# Antibody substitutions against a helix-turn-helix domain protein

The target is a helix-turn-helix domain protein from Hyphomicrobiales: MAGATLHLCVVPKRMLTASEAAHHCGRPLKRFRIECPVTPIAFENGDRRWDIRDLDDWLDSLKDGVDSSDADDIVARLG

The starting Fv, with heavy (HC) and light (LC) chains each numbered sequentially: VH: QVQLVQSGAEVKKPGASVKVSCKAFGYSFRWYYLHWVRQAPGQGLEWVGWISPRRGDTNYAQKFQGRVTMTRDTSISTAYMELSRLRSDDTAVYYCARLNSFFFALEIWGQGTMVTVSS VL: DIQMTQSPSSVSASVGDRVTIACRASESIQEWLNWYQQRPGKAPQLLIYAASSLQSGVPSRFSGSGSGTDFTLTINSLQPEDFATYYCQQGLRTSWTFGGGTKLEIK

Predicted complex (target, then binder):
Amino acid sequence: MAGATLHLCVVPKRMLTASEAAHHCGRPLKRFRIECPVTPIAFENGDRRWDIRDLDDWLDSLKDGVDSSDADDIVARLG
Amino acid sequence: QVQLVQSGAEVKKPGASVKVSCKAFGYSFRWYYLHWVRQAPGQGLEWVGWISPRRGDTNYAQKFQGRVTMTRDTSISTAYMELSRLRSDDTAVYYCARLNSFFFALEIWGQGTMVTVSS
Amino acid sequence: DIQMTQSPSSVSASVGDRVTIACRASESIQEWLNWYQQRPGKAPQLLIYAASSLQSGVPSRFSGSGSGTDFTLTINSLQPEDFATYYCQQGLRTSWTFGGGTKLEIK
Repeated sequence: MAGATLHLCVVPKRMLTASEAAHHCGRPLKRFRIECPVTPIAFENGDRRWDIRDLDDWLDSLKDGVDSSDADDIVARLG
Repeated sequence: QVQLVQSGAEVKKPGASVKVSCKAFGYSFRWYYLHWVRQAPGQGLEWVGWISPRRGDTNYAQKFQGRVTMTRDTSISTAYMELSRLRSDDTAVYYCARLNSFFFALEIWGQGTMVTVSS
Repeated sequence: DIQMTQSPSSVSASVGDRVTIACRASESIQEWLNWYQQRPGKAPQLLIYAASSLQSGVPSRFSGSGSGTDFTLTINSLQPEDFATYYCQQGLRTSWTFGGGTKLEIK
């Protein structure tokens, strides 16, 4: 900066539209609609928004190949 | 394939409780909300409530608040609906149904469980 | 709660007929209106979601229209398997409600 400092504070958006949620997951909207099981939150005015934390949890489950039924099996195999 | 299989018919007396089960097959149980819908003989459909298997949180129709409890056991992919202080007008077929999260519609239905409440 | 009113409560029709069923919400539900078909002795099945989108496997003779408070389900060229009860359901609010149903009977 030529003699000035800019302080930029970006607040992450947590509640996403369908398009933003698909983009966050790196999927085209058409694929997101088929693939993503995450239920959006319905606001009082009828708006539906995906919680980015739920999307991240889902994406994390894909990385491990583990769902709720497999988690107990994995623990049993390690024991 | 993807299906919901419910427990068998029940006959109860007024004042008793009933617990209906709904076992999921062919999909990742924890990620999809399950709804409960009932239908009295010759009558229309009536929404009872939903449960999120992943979180365990619930939402009940006001009519059933205080009398219905929805639970699940994710280790066996099974949801439950318990209705207490039964009355004769609780006689109905009780359905479980899986929400399609994007469509906000009940895409997959169980076969129904007849609950008869009689003296 | 949002009240859902269906009309008519029953209709008699012949194979090949065109039938229209109406559903009215007590307040705007935007496009969040679903239609279900229930054949006698069977569980309901999803027919149409978001007012006008056909569920996978549903024949193109079924169509839905409307937004806000007034919705219609149309069945073109009725087939014998279409004689059933049809329910609309609002999915806007977290407290879901169904219409009273419309019984479609063979004439």

Every structure and outcome here reflects a computer model's view of the interface, and none was measured in a laboratory.

## The heavy-chain loops and their light-chain neighbors

Does HC Ser101→Ile with LC Trp32→Arg compromise binding relative to the starting design?

Prediction: Yes, severely. HC Ser101 hydrogen-bonds to target Thr39 and the Pro37 backbone, while LC Trp32 rests against target Arg48. The variant has no reliably modelled placement. Losing the hydroxyl or bringing two positive charges together could be responsible. The starting design remains the current lead.

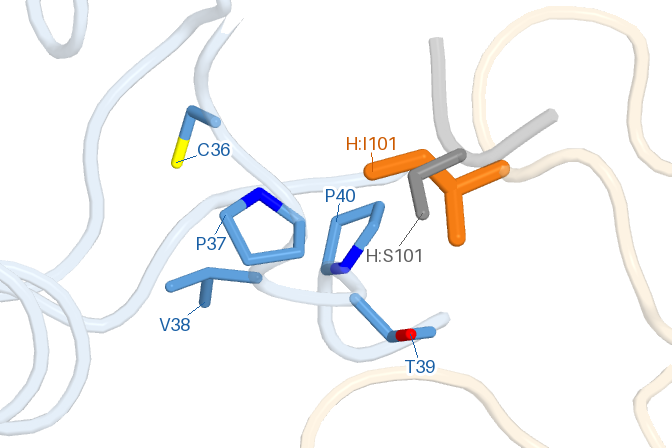
HC Ser101→Ile, with the old side chain gray, the new one orange and target residues Cys36 to Pro40 blue. Dashes in these pictures mark polar contacts in a single prediction; the text counts only contacts that most of the models share.

Would HC Arg54→Gly with HC Phe103→Met damage the interface?

Prediction: Yes, binding likely suffers. HC Arg54 forms salt bridges with target Asp54 and Asp57, whereas HC Phe103 only grazes target Arg33. The variant's position is uncertain, but glycine cannot supply those bridges, a plausible cost.

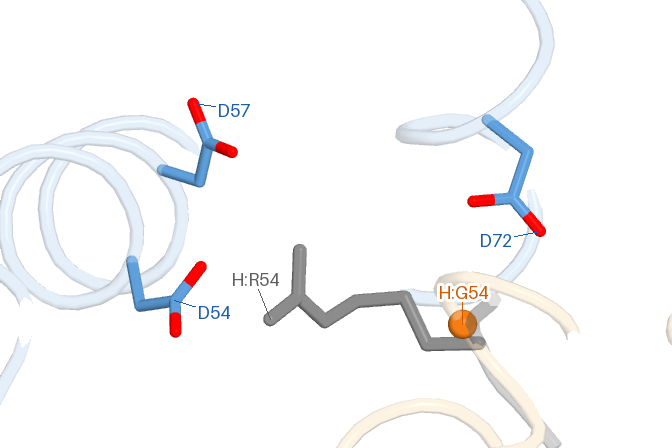
HC Arg54→Gly with target Asp54, Asp57 and Asp72.

What happens to binding with HC Asp57→Asn and LC Leu92→Phe?

Prediction: It likely goes up. HC position 57 has no stable target contact either way, and LC Phe92 lies against target Gly46 as leucine does, so the contacts leave the gain unexplained. Both substitutions enter the current lead.

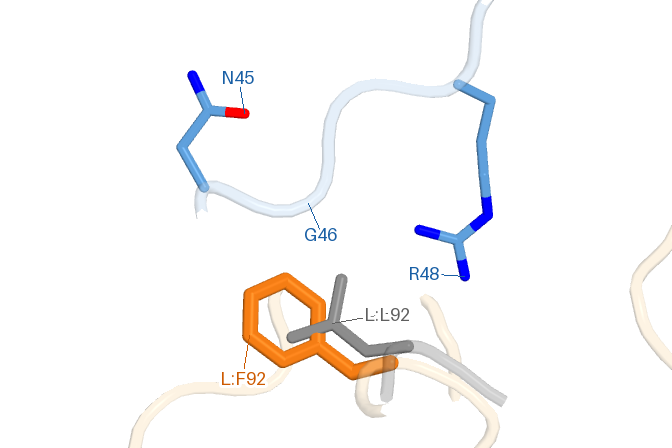
LC Leu92→Phe with target Asn45, Gly46 and Arg48.

## The aromatic contacts

Does HC Trp31→Leu with LC Trp32→Tyr weaken binding relative to the current lead?

Prediction: Yes, by a wide margin. HC Trp31 covers target Pro37, Val38, Asp57 and Trp58, and LC Trp32 meets target Arg48. No dependable arrangement emerges for the variant. Leucine may be too small to replace the broad ring, though this pair alone cannot assign blame.

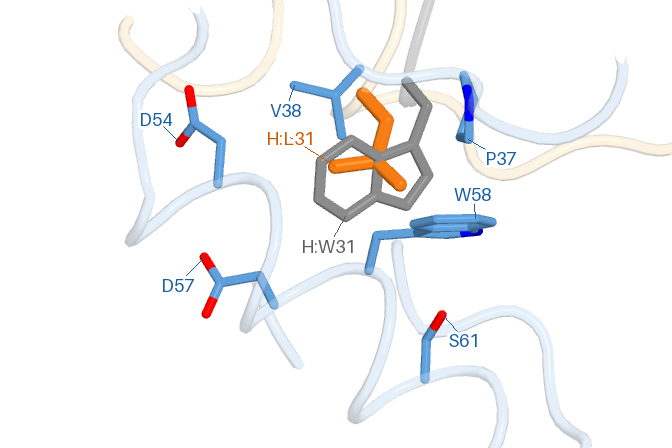
HC Trp31→Leu with target residues including Pro37, Val38, Asp57 and Trp58.

Is the interface harmed by HC Tyr27→Lys with HC Phe102→Glu?

Prediction: Yes, binding likely suffers. HC Phe102 nestles among target Ala18, Phe32, Arg33 and Trp50, but glutamate reaches only Arg33. A carboxylate probably suits this largely nonpolar pocket poorly. HC position 27 also changes partners, from a faint touch on target Asp73 to contact with Ser69.

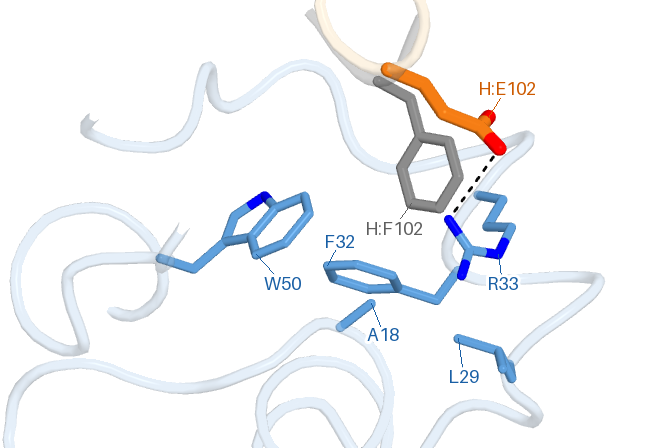
HC Phe102→Glu with target Ala18, Leu29, Phe32, Arg33 and Trp50.

How does binding respond to LC Trp32→Glu alone?

Prediction: It likely goes down. Glutamate keeps the contact with target Arg48 and adds a salt bridge, while HC Phe104 loses target Thr39. The charge pair apparently cannot make up for a broad aromatic face against arginine, perhaps because charged groups must shed water to meet.

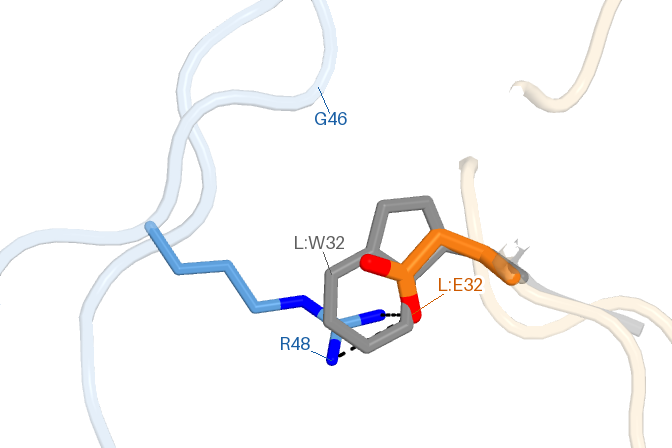
LC Trp32→Glu with target Gly46 and Arg48.

Does HC Phe102→Tyr with HC Phe104→Trp compromise binding?

Prediction: No, it roughly matches the current lead, which stays. HC Tyr102 keeps target Arg33 and Trp50 but loses Ala18 and Phe32. The larger HC Trp104 adds target Ala42 to Thr39, Pro40 and Arg48, and LC Trp32 gains a hydrogen bond to the target Gly46 backbone. Gains and losses may cancel.

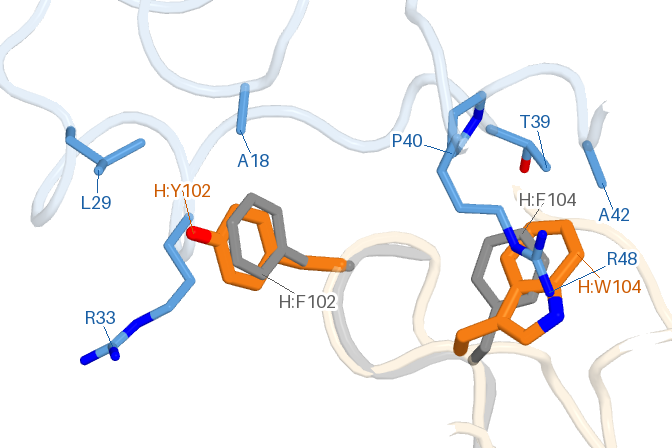
HC Phe102→Tyr and Phe104→Trp with target Ala18, Leu29, Arg33, Thr39, Pro40, Ala42 and Arg48.

## The light-chain loops

Would LC Ser52→Thr with LC Gly91→Met damage the interface?

Prediction: No, it likely benefits binding. LC position 52 makes no lasting target contact, and LC position 91 keeps its backbone hydrogen bond to target Arg48. Elsewhere, HC Phe104 gains target Ala42 and HC Arg30 loses a salt bridge with target Asp67. The benefit may be indirect, through loop positioning. Both substitutions carry forward.

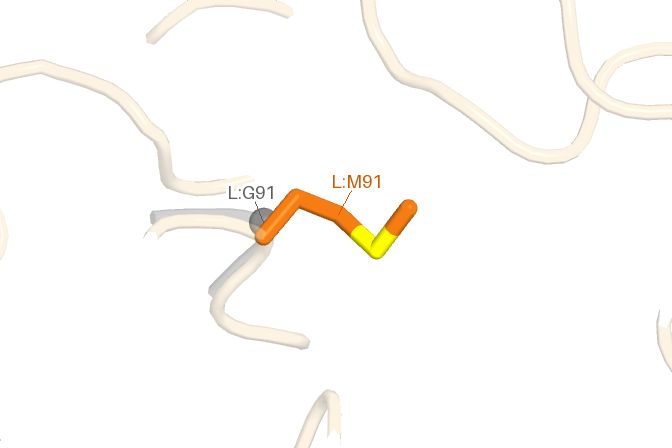
LC Gly91→Met, with no target residue near enough to show.

What happens to binding with LC Gln30→Asn and LC Trp32→Tyr?

Prediction: It likely stays put, and neither is kept. The shorter LC Asn30 loses a hydrogen bond to the target Asn45 backbone, while LC Tyr32 preserves contact with target Gly46 and Arg48. HC Phe104 loses target Ala42, but HC Ser28, HC Phe103 and LC Arg93 gain contacts with target Asp67, Arg33 and Glu44, respectively. Tyrosine's acceptability here points to HC Trp31→Leu as the earlier liability.

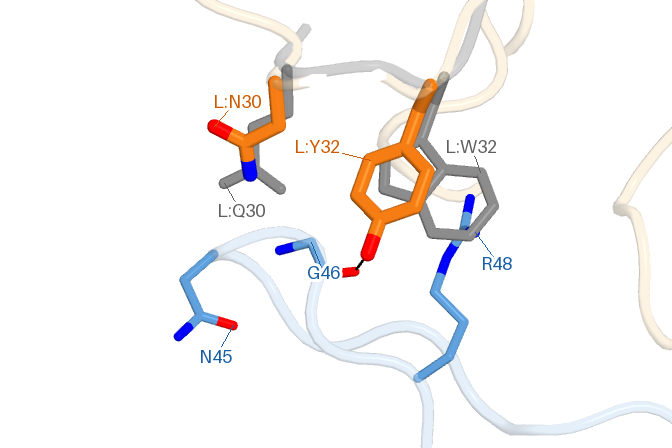
LC Trp32→Tyr and Gln30→Asn with target Asn45, Gly46 and Arg48.

## The rim and the third loops

Does HC Ser28→Asn with HC Arg30→Lys weaken binding?

Prediction: No, it is about level with the current lead, which stays. The original residues only brush target Asp73 and Ser61, respectively, and their replacements make no stable contact, so little seems to be at stake.

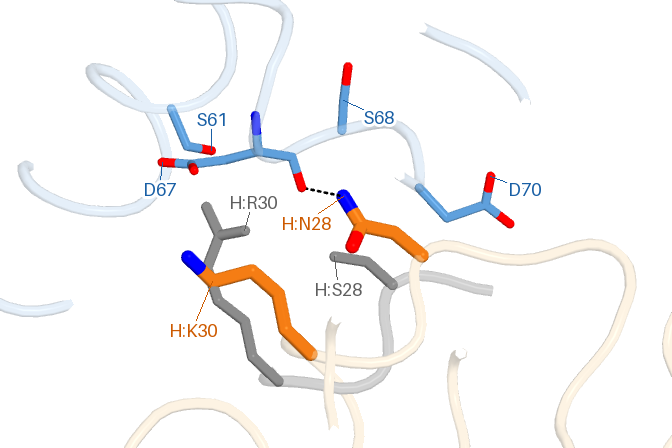
HC Ser28→Asn and Arg30→Lys with target Ser61, Asp67, Ser68 and Asp70.

Is the interface harmed by HC Asn100→Gln?

Prediction: No, binding likely benefits. Asparagine has no consistent target partner, whereas glutamine hydrogen-bonds to the target Arg33 backbone. The binder shifts, and HC Phe103 settles against that same arginine. An extra methylene probably gives the amide the reach it needs. This variant becomes the current lead.

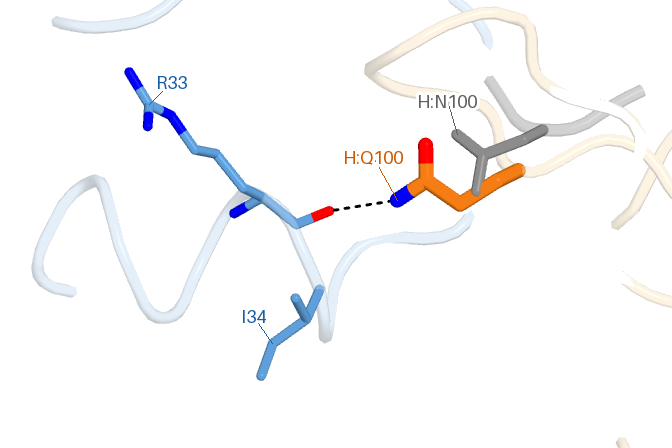
HC Asn100→Gln with target Arg33 and Ile34.

How does binding respond to HC Arg54→Gln with LC Arg93→Asp?

Prediction: It likely drops. HC Arg54 pairs with target Asp54 and Asp57, and LC Arg93 holds target Glu44 through packing, a salt bridge and a hydrogen bond to its backbone. Neither replacement maintains contact. These acidic patches probably favor positive partners, though the two losses cannot be weighed separately.

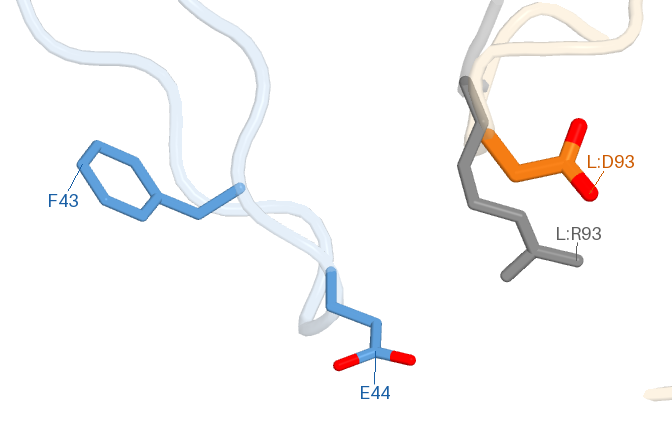
LC Arg93→Asp with target Phe43 and Glu44.

Does LC Gln30→Leu compromise binding?

Prediction: No, it roughly equals the current lead and is not adopted. Leucine gives up the hydrogen bond to the target Asn45 backbone and only skims that residue. As with asparagine here, the bond appears dispensable.

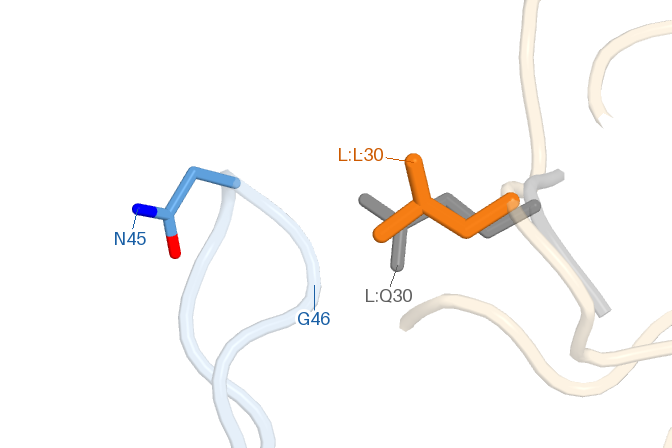
LC Gln30→Leu with target Asn45 and Gly46.

Would HC Arg30→Leu with LC Leu33→Phe damage the interface?

Prediction: No, binding likely improves. HC Arg30 scarcely reaches target Ser61, and neither HC Leu30 nor either residue at LC position 33 holds a target contact. However, the LC Phe92 backbone gains a hydrogen bond to target Arg48, suggesting an indirect adjustment of the loops. Both substitutions join the current lead.

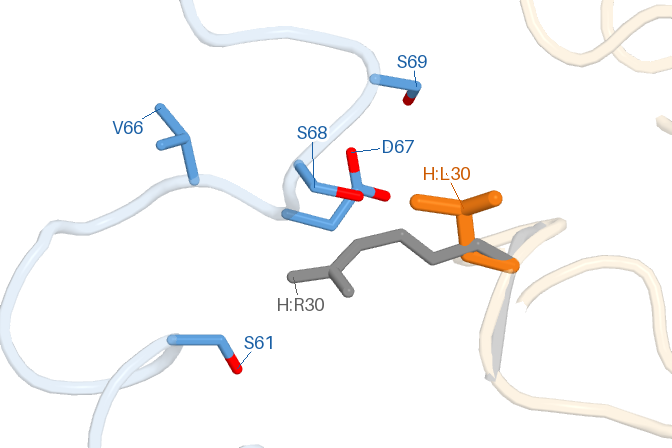
HC Arg30→Leu with target Ser61 and Val66 to Ser69.

What happens to binding with LC Trp32→Phe and LC Arg93→Tyr?

Prediction: It likely holds steady, leaving the current lead in place. LC Phe32 keeps target Arg48 and adds Gly46. LC Tyr93 trades arginine's polar bonds with target Glu44 for packing along Ala42, Phe43 and Glu44, which may compensate.

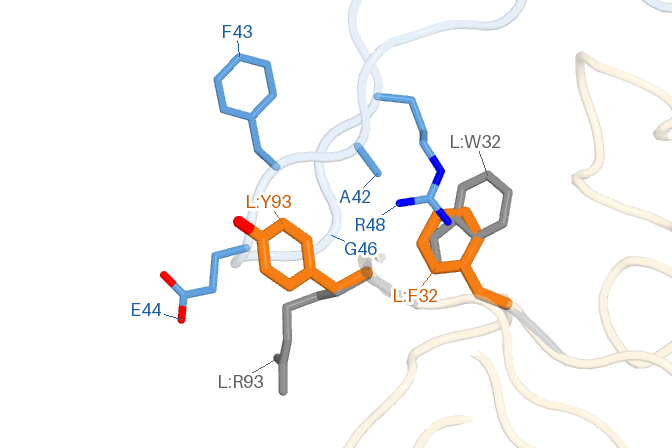
LC Arg93→Tyr and Trp32→Phe with target Ala42, Phe43, Glu44, Gly46 and Arg48.

## The whole interface

The best design, predicted to bind far better than the start, carries HC Arg30→Leu, Asp57→Asn and Asn100→Gln, with LC Leu33→Phe, Ser52→Thr, Gly91→Met and Leu92→Phe.

Its sequence: VH: QVQLVQSGAEVKKPGASVKVSCKAFGYSFLWYYLHWVRQAPGQGLEWVGWISPRRGNTNYAQKFQGRVTMTRDTSISTAYMELSRLRSDDTAVYYCARLQSFFFALEIWGQGTMVTVSS VL: DIQMTQSPSSVSASVGDRVTIACRASESIQEWFNWYQQRPGKAPQLLIYAATSLQSGVPSRFSGSGSGTDFTLTINSLQPEDFATYYCQQMFRTSWTFGGGTKLEIK

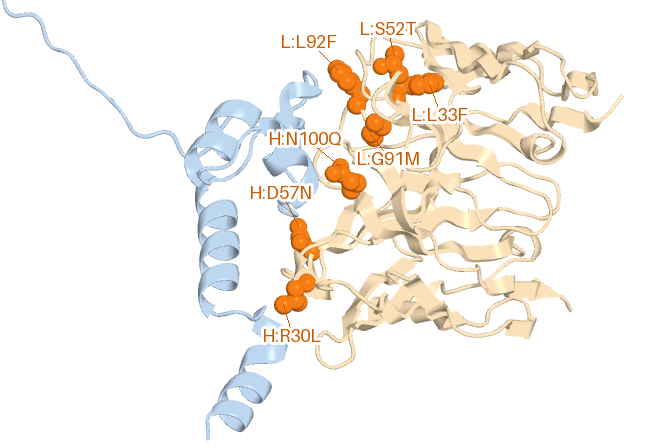
The final complex, with the target pale blue, the binder pale orange and substituted side chains as orange spheres.

The predictions favor an aromatic core: HC Trp31 over target Pro37 and Trp58, HC Phe102 in the pocket by target Phe32 and Trp50, and rings at HC 104 and LC 32 against target Arg48. Tryptophan, tyrosine and phenylalanine all appear workable at LC 32.

Around that core, they favor small, polar HC Ser101 and longer HC Gln100 for bonding to the target backbone, and HC Arg54 and Arg55 facing the acidic patch around target Asp54. LC 93 can meet target Glu44 with arginine or, apparently, tyrosine. Substitutions with little direct contact also accompany predicted gains.

They disfavor variants that put acidic residues at HC 102, LC 32 or LC 93, shrink HC Trp31, remove the charge of HC Arg54, or combine isoleucine at HC 101 with arginine at LC 32.